Client: My target is a TetR regulatory protein from Nitrobacteraceae: MIAKSRRTRTASQTRQAKPARENRAADKRPALSGDRRQALISEAARLFGNKGYENTSMRDIAAAVGILPGSLYHHFSSKEELFVAVYSFAVSQSVDAVTAAIEPRSAPWIRLEAACIAHMQSLLDKSRFAAVLVSHLSVSGLPEQVVALRDSYEAVFKDLIAELPLPAGTDRRIFRLGLLGSMNWAITWYRPGGETPASIARKLLNAIRRD

My starting binder is a nanobody: EVQLVESGGGLVQPGGSLRLSCAASGFIFSIHGMYWVRQAPGKGLEWVATIFAFDGVTYYVDSVKGRFTISRDNAKKSLYLQMNSLRAEDTAVYYCARPKPGILFLTEENLGRLYRGQGTLVTVSS

This is the structural model for those sequences.
């Protein structure tokens, strides 16, 4: 059975069939909101985070959600369009996590530490959702939306570092780039089961902190 | 802190229209998907509409499709709900909302885990 996407007709509720029914057990019951689109974004985030953007095809994503590739194109016209949606989600989740971690704290170094811990927990999470933020961005011609989203996330750290009582003459931009770079590199060497993401974040921050 | 302030509710006759507004502050509005939810007297929360941050794609509960329009203005950090052809069953307190951290999808189980404002009352009555 093949269910068509709602976008192909004004006749409501039409959907395309998938070999393995996804976790939409009640296909006659109205989904809360855009549940198919959200499932596509969520699975794409996992695949982009685990395999990398270039190694993930639209066919791979469709298979992971259990739909035909043609059905995927009703929601997203290209892999780039889907990536931008995934990136937007990853940024919003990561900003929320960092903001929640820093909110109850007032001391500048403690706030930055909390942000680093939240960043590392998100980055190294099993879902790999935030790994998208660091994947693969030497691609020239990044969409303006992706650049703006990245700038929004980096601005959180820029503001935190502006609060620090660093020695006069310290290049705060380089401090930020070095800190983020060292944390982001953990995705290449991190192994679950040993040291926690929080412990790694503390150690990386302590390595650059000079009192 | 996340702050959401709804306005524009009131008393309206069946078939009438209202436009709800929501002013957002304390978070980066432009990167978050936004929602309208409502609570009829004596009932639980019901999801009404969604607008996604990135592409502005919108979704509506079936009972309001074709009558309600969700929109946003990122520059003004504002969310809107244009409600046309109002019916008695639309009577509710309407809340502007966004999910708390860690919520990837709104489901019936997690509607209570939203940041939301105080709400604005819409009464549809003869």

Where do they meet?

Consultant: At a mostly helical site with an adjoining loop. The structures and binding effects I describe, however believable, are computed rather than measured. Numbering runs sequentially along each chain, with no antibody scheme.

The binder's Ile31 and Phe54 rest on a largely nonpolar surface including the target's Val91 and Val84, while its Phe105 covers the target's Gln38 and Ala39. Binder Asp55, Arg98 and Glu108 form salt bridges with target Arg37, Asp96 and Arg29, respectively. This design is our template until a variant betters it.

Client: How would binding shift with alanine 53 to arginine and arginine 98 to glycine?

Consultant: It would likely weaken greatly, and no reliable pose emerges. Binder Ala53 only grazes target Ser88, so arginine may not fit there, while glycine cannot keep Arg98's salt bridge to target Asp96. Either swap could be responsible.

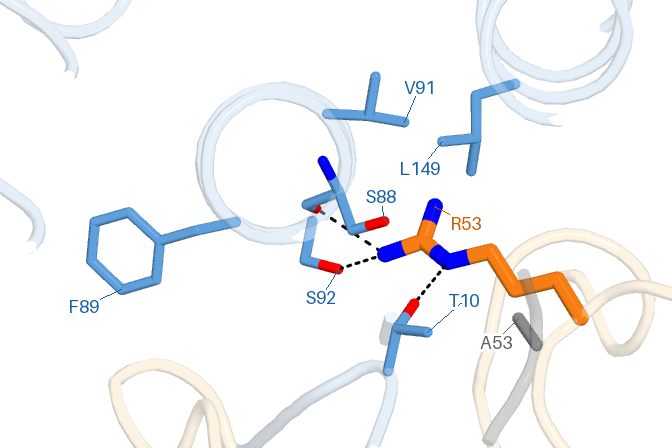
Alanine 53 to arginine, with the old side chain gray, the new one orange, and target residues including Ser88 and Phe89 blue. Each close-up shows one of several predicted models, with close polar atoms joined by dashes; some don't hold up in repeat predictions, and the text doesn't count them.

Client: How would you categorise aspartate 55 to tryptophan?

Consultant: As strongly affinity-reducing in the prediction, with no dependable placement. Binder Asp55 pairs with target Arg37, and a bulky neutral ring presumably forfeits that attraction and may crowd the site.

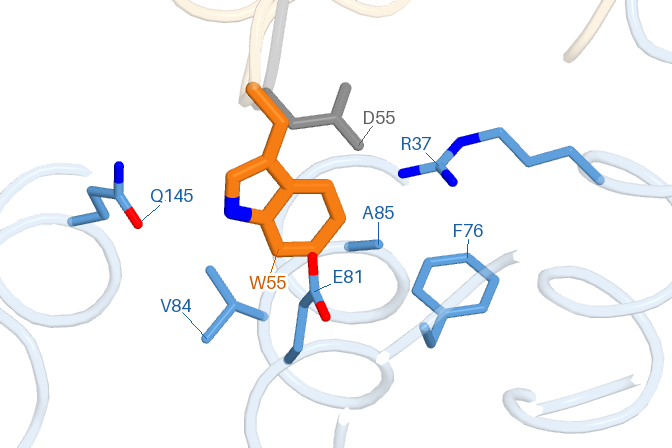
Aspartate 55 to tryptophan, laid onto the template's pose near target Arg37 and Val84.

Client: With isoleucine 31 to asparagine and phenylalanine 54 to asparagine, would the complex be more or less stable?

Consultant: Far less stable, by prediction, and its geometry is uncertain. In the template, Ile31 touches target Val91, Val95 and Leu149, and Phe54 touches target Val84 and Ala85. Small polar amides probably cover such greasy surfaces poorly, though the two effects cannot be separated.

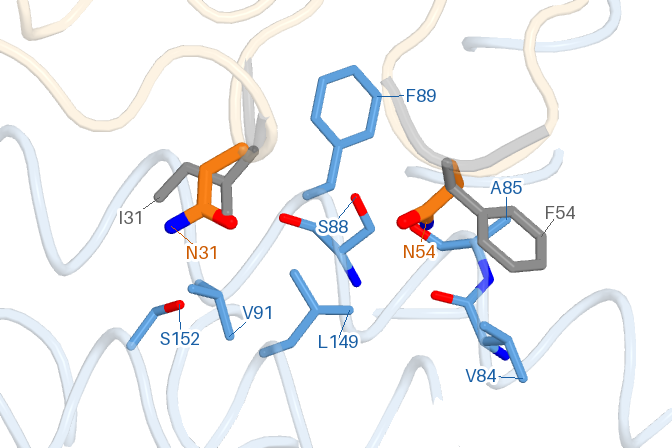
Isoleucine 31 and phenylalanine 54 to asparagine, laid onto the template's pose near target Val84, Val91 and Leu149.

Client: Does threonine 50 to arginine disrupt association?

Consultant: No, predicted association is about the same, so the template stays. Binder Thr50 has no lasting contact, and arginine merely brushes target Gly34, Asp35 and Gln38, forming no salt bridge. The pose shifts, bringing binder Glu1 near the like-charged target Glu103.

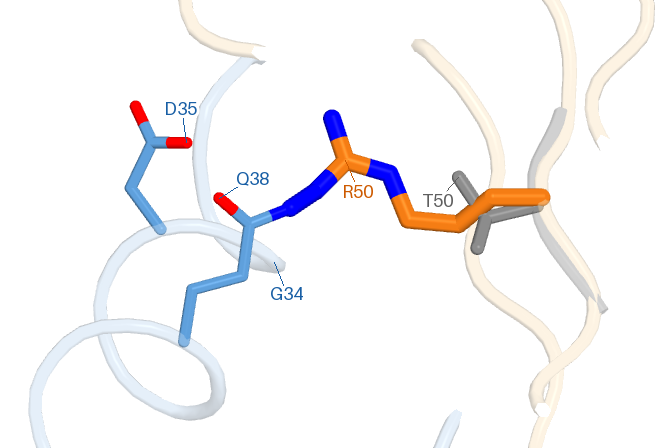
Threonine 50 to arginine near target Gly34, Asp35 and Gln38, with the old binder laid onto the new pose.

Client: For phenylalanine 52 to tyrosine with leucine 106 to isoleucine, which way does binding move?

Consultant: Upward: modelled binding improves, and both swaps enter the template. Binder Tyr52 keeps the old ring's packing against target Arg37 and Gln38 and, now bearing a hydroxyl, hydrogen-bonds to target Asp35 and the Gly34 backbone. Where binder Leu106 hardly reaches target Leu32, Ile106 nestles against Leu32 and Asp35 and bonds to both through its backbone. In the shifted pose, binder Tyr35 also engages target Asp35. Neither swap can take sole credit.

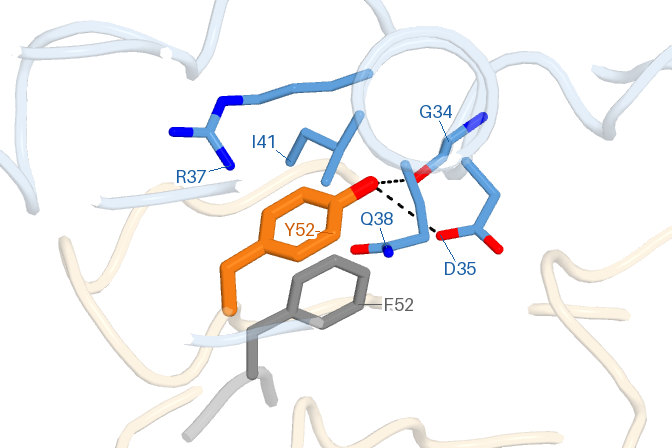
Phenylalanine 52 to tyrosine beside target Gly34, Asp35, Arg37 and Gln38.

Client: Is isoleucine 106 to leucine with glutamate 108 to glutamine enhancing, neutral or detrimental?

Consultant: Neutral for computed affinity, so neither is kept. Binder position 106 loses its hydrogen bonds, and 108 loses its hold on target Leu32. The pose is different, and these losses do not explain the unchanged outcome.

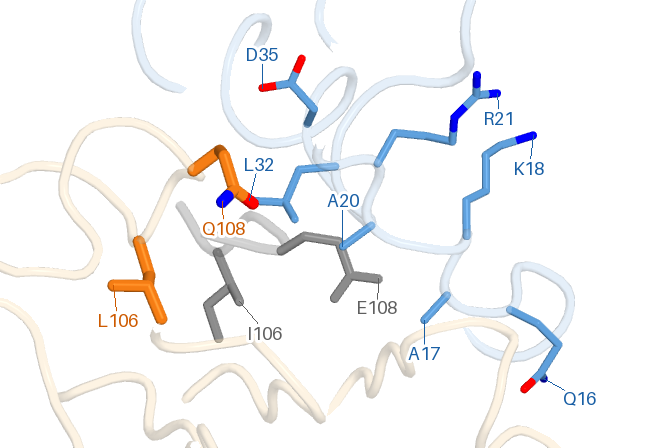
Isoleucine 106 to leucine and glutamate 108 to glutamine, with target Arg21, Leu32 and Asp35.

Client: How would binding respond to phenylalanine 105 to isoleucine?

Consultant: It would likely weaken. The binder's ring spans target Ala31, Gln38 and Ala39, whereas isoleucine holds only Ala39. The pose shifts and binder Tyr52 loses its bond to target Asp35, so the broad ring may also steady its neighbours.

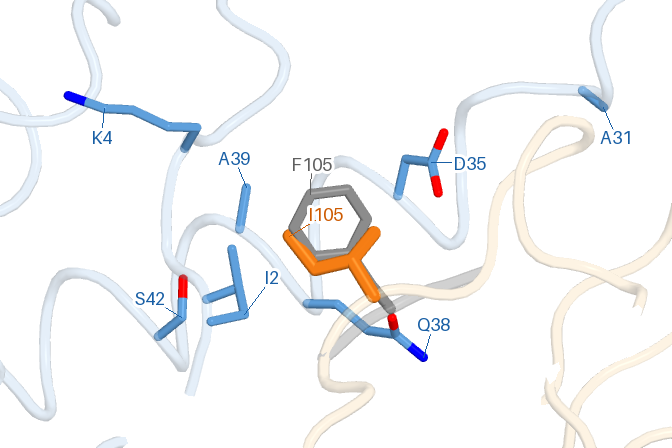
Phenylalanine 105 to isoleucine beside target Ala31, Gln38 and Ala39.

Client: Which category fits phenylalanine 54 to isoleucine plus arginine 98 to valine?

Consultant: Sharply affinity-reducing, as modelled, with no convincing pose. Valine cannot replace binder Arg98's charge opposite target Asp96, and isoleucine may not match Phe54's reach to target Val84 and Gln145. Either loss could matter.

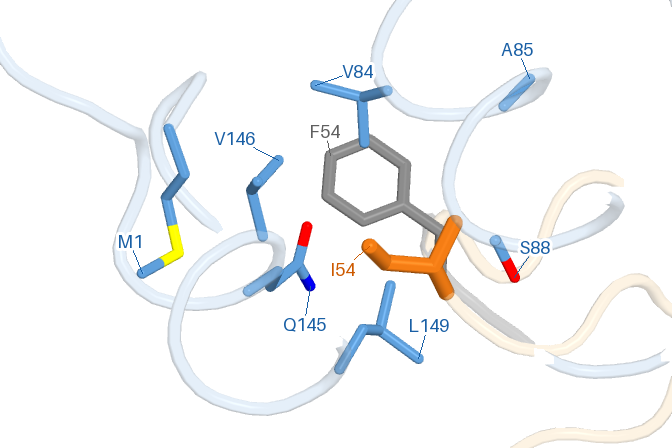
Phenylalanine 54 to isoleucine near target Val84, Ser88 and Gln145.

Client: Would phenylalanine 54 to asparagine with glycine 102 to tyrosine make the complex more or less stable?

Consultant: Much less stable is the expectation, and the binder finds no clear seat. The ring against target Val84 goes, while tyrosine adds bulk where binder Gly102 skims target Glu22, Arg24 and Gln93. Replacing Phe54 is a recurring suspect, but always alongside another swap.

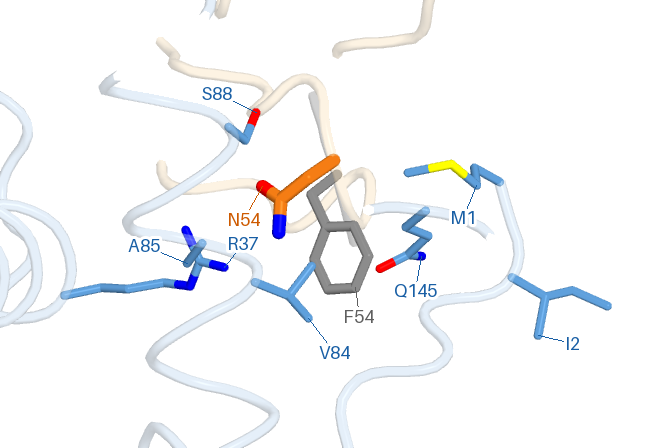
Phenylalanine 54 to asparagine near target Val84, Ala85 and Gln145.

Client: Does histidine 32 to tyrosine disrupt association?

Consultant: No, association is predicted to improve, and Tyr32 joins the template. Like histidine, it lies against target Ser92 and hydrogen-bonds to target Asp96, but in the shifted pose it also presses against Asp96. The larger ring plausibly covers this helix better.

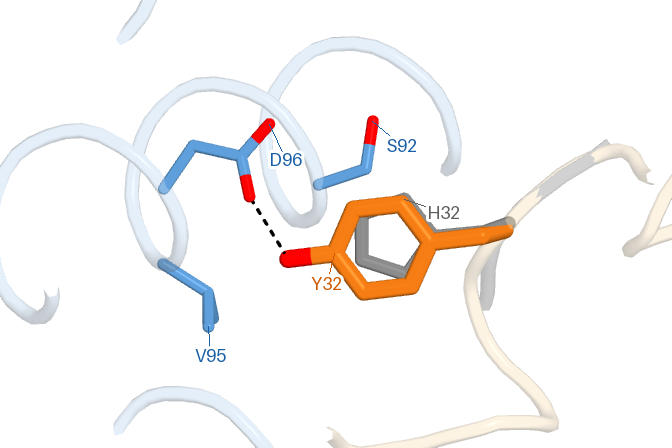
Histidine 32 to tyrosine beside target Ser92, Val95 and Asp96.

Client: In which direction does binding go with phenylalanine 105 to arginine and isoleucine 106 to leucine?

Consultant: Steeply downward in the prediction, leaving no trustworthy pose. A charged side chain probably suits target Ala31 and Ala39 less than the binder's ring does, though Ile106's grip on target Leu32 and Asp35 may suffer too.

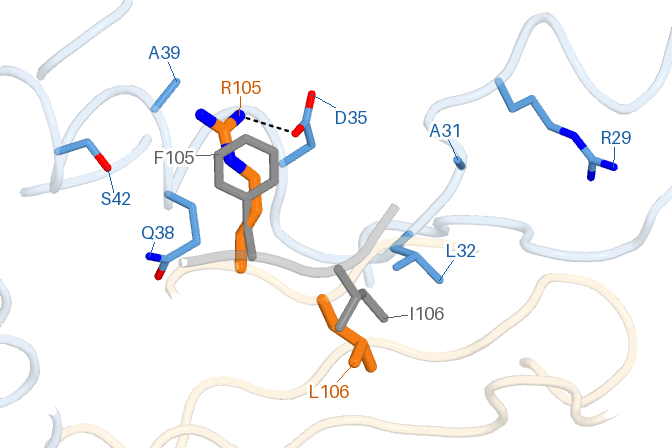
Phenylalanine 105 to arginine and isoleucine 106 to leucine, near target Ala31, Leu32 and Ala39.

Client: How would you classify isoleucine 28 to lysine with phenylalanine 105 to arginine?

Consultant: As severely detrimental to expected affinity, again without a settled pose. Binder Ile28 scarcely meets target Val95 and Ser152, whereas Phe105 is well packed. Suspicion falls on the arginine shared with the previous variant, though neither isolates it.

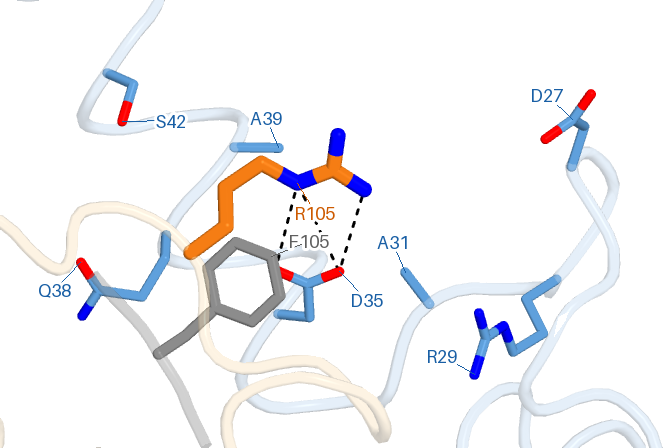
Phenylalanine 105 to arginine near target Arg29, Ala31, Gln38 and Ala39.

Client: How would binding shift if the binder took on isoleucine 31 to methionine?

Consultant: It would probably weaken. Binder Ile31 sits against target Ser92 and Val95, while methionine meets Val91 instead as the pose moves. Both are hydrophobic, so the compact, branched shape seems to matter.

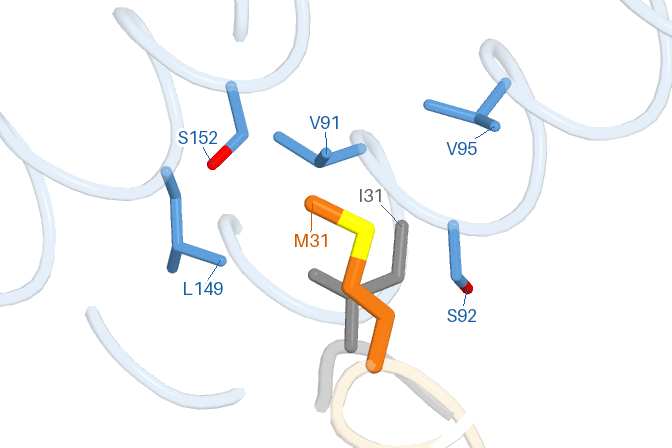
Isoleucine 31 to methionine beside target Val91, Ser92 and Val95.

Client: How would you categorise leucine 104 to glutamate?

Consultant: As strongly affinity-enhancing in the prediction, so Glu104 enters the template. Leucine leans on target Phe89 and Phe129; glutamate keeps both contacts and adds a salt bridge to target Arg46. Its carbon stem apparently serves the rings while its charged tip reaches the arginine, outweighing a lost bond from binder Tyr52 to the target's Gln38 backbone.

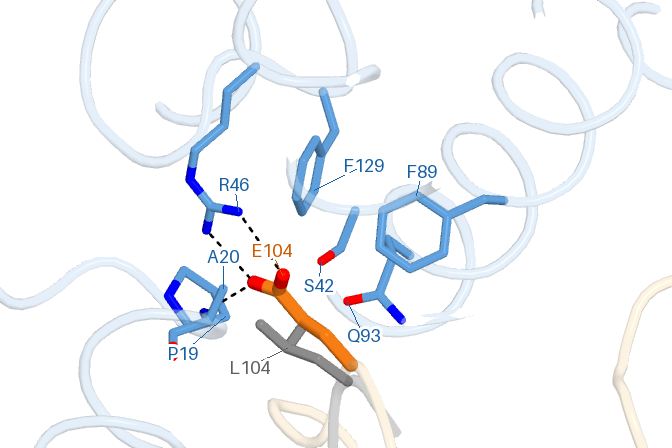
Leucine 104 to glutamate among target Arg46, Phe89 and Phe129.

Client: If glutamate 104 to isoleucine and isoleucine 106 to leucine went in, would stability rise or fall?

Consultant: The complex would likely be far less stable. Binder Ile104 retains target Phe89 but loses Arg46 and Phe129. Binder Leu106 keeps isoleucine's contacts here, which suggests position 104 as the cause without proving it.

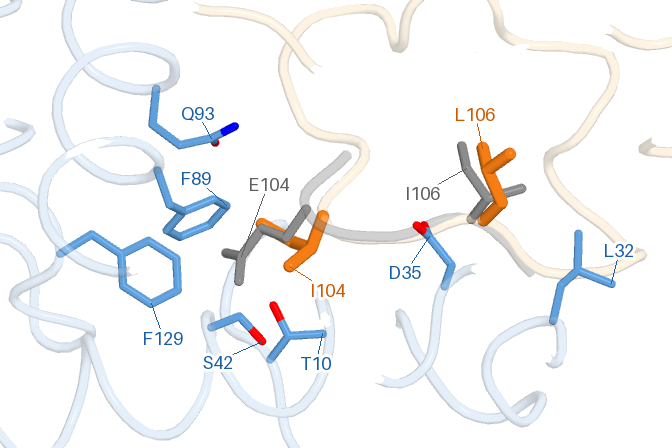
Glutamate 104 to isoleucine and isoleucine 106 to leucine, with target Leu32, Asp35, Phe89 and Phe129.

Client: Does tyrosine 52 to phenylalanine with glutamate 104 to leucine disrupt association?

Consultant: Yes, modelled association is badly disrupted. Without the hydroxyl, binder Phe52 loses the hydrogen bonds to target Gly34 and Asp35. Binder Leu104 trades target Arg46 and both rings for Gln93, and in the shifted pose binder Tyr35 releases target Asp35. Both reversions may contribute.

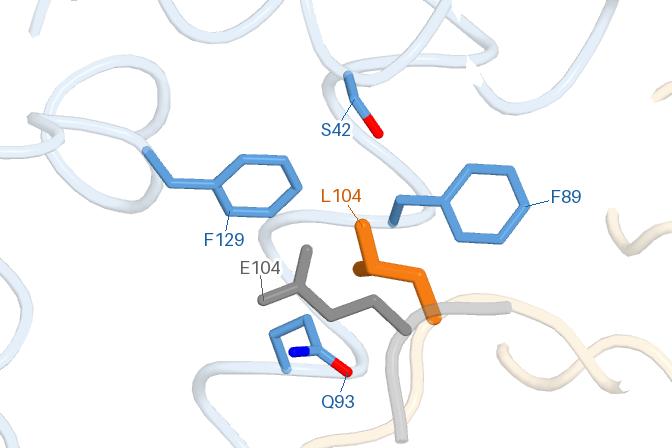
Glutamate 104 to leucine near target Phe89, Gln93 and Phe129, with the old binder laid onto the new pose.

Client: For leucine 111 to tryptophan, which way does binding move?

Consultant: Downward: predicted binding deteriorates. Binder Leu111 tucks against target Leu32, but tryptophan, perhaps too large, finds no consistent contact. The pose shifts, costing hydrogen bonds from binder Thr50 to target Gly34 and from binder Tyr52 to target Asp35.

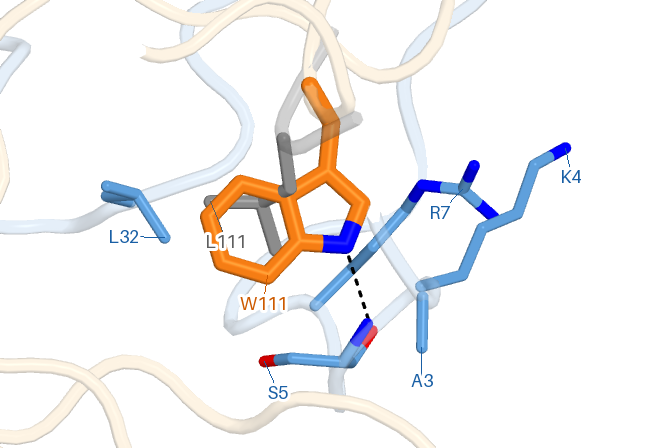
Leucine 111 to tryptophan, with target Lys4, Arg7 and Leu32.

Client: Which design is best overall?

Consultant: The template carrying histidine 32 to tyrosine, phenylalanine 52 to tyrosine, leucine 104 to glutamate and leucine 106 to isoleucine. It is predicted to bind far better than the start, with a confidently modelled interface.

Its sequence is: EVQLVESGGGLVQPGGSLRLSCAASGFIFSIYGMYWVRQAPGKGLEWVATIYAFDGVTYYVDSVKGRFTISRDNAKKSLYLQMNSLRAEDTAVYYCARPKPGIEFITEENLGRLYRGQGTLVTVSS

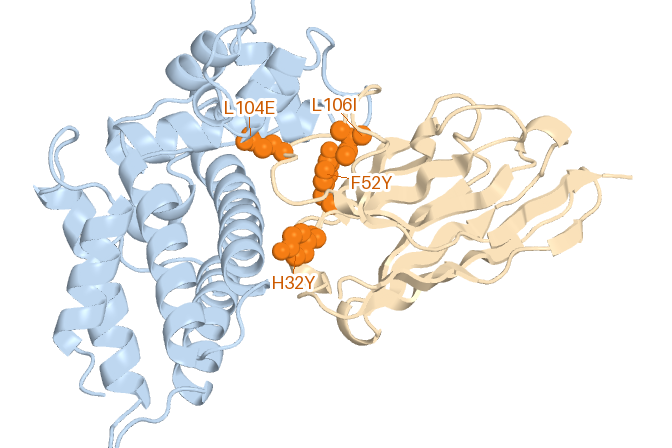
The whole final complex, with the target pale blue, the binder pale orange and side chains that differ from the start as orange spheres.

Client: What does this target want from a binder?

Consultant: The predictions favor matched charges, most clearly binder Glu104 opposite target Arg46 and binder Asp55 opposite target Arg37, and probably binder Arg98 opposite target Asp96. They favor rings that also hydrogen-bond: binder Tyr32 at target Asp96 and, on evidence from paired swaps, binder Tyr52 at target Gly34 and Asp35.

For packing, they favor the binder's branched Ile31, flat Phe105, modestly sized Leu111 and probably aromatic Phe54. The case for isoleucine over leucine at 106 is unsettled. They argue against removing those charges, putting polar side chains at the hydrophobic positions, placing tryptophan at 55 or 111, or assuming that one hydrophobic shape can stand in for another.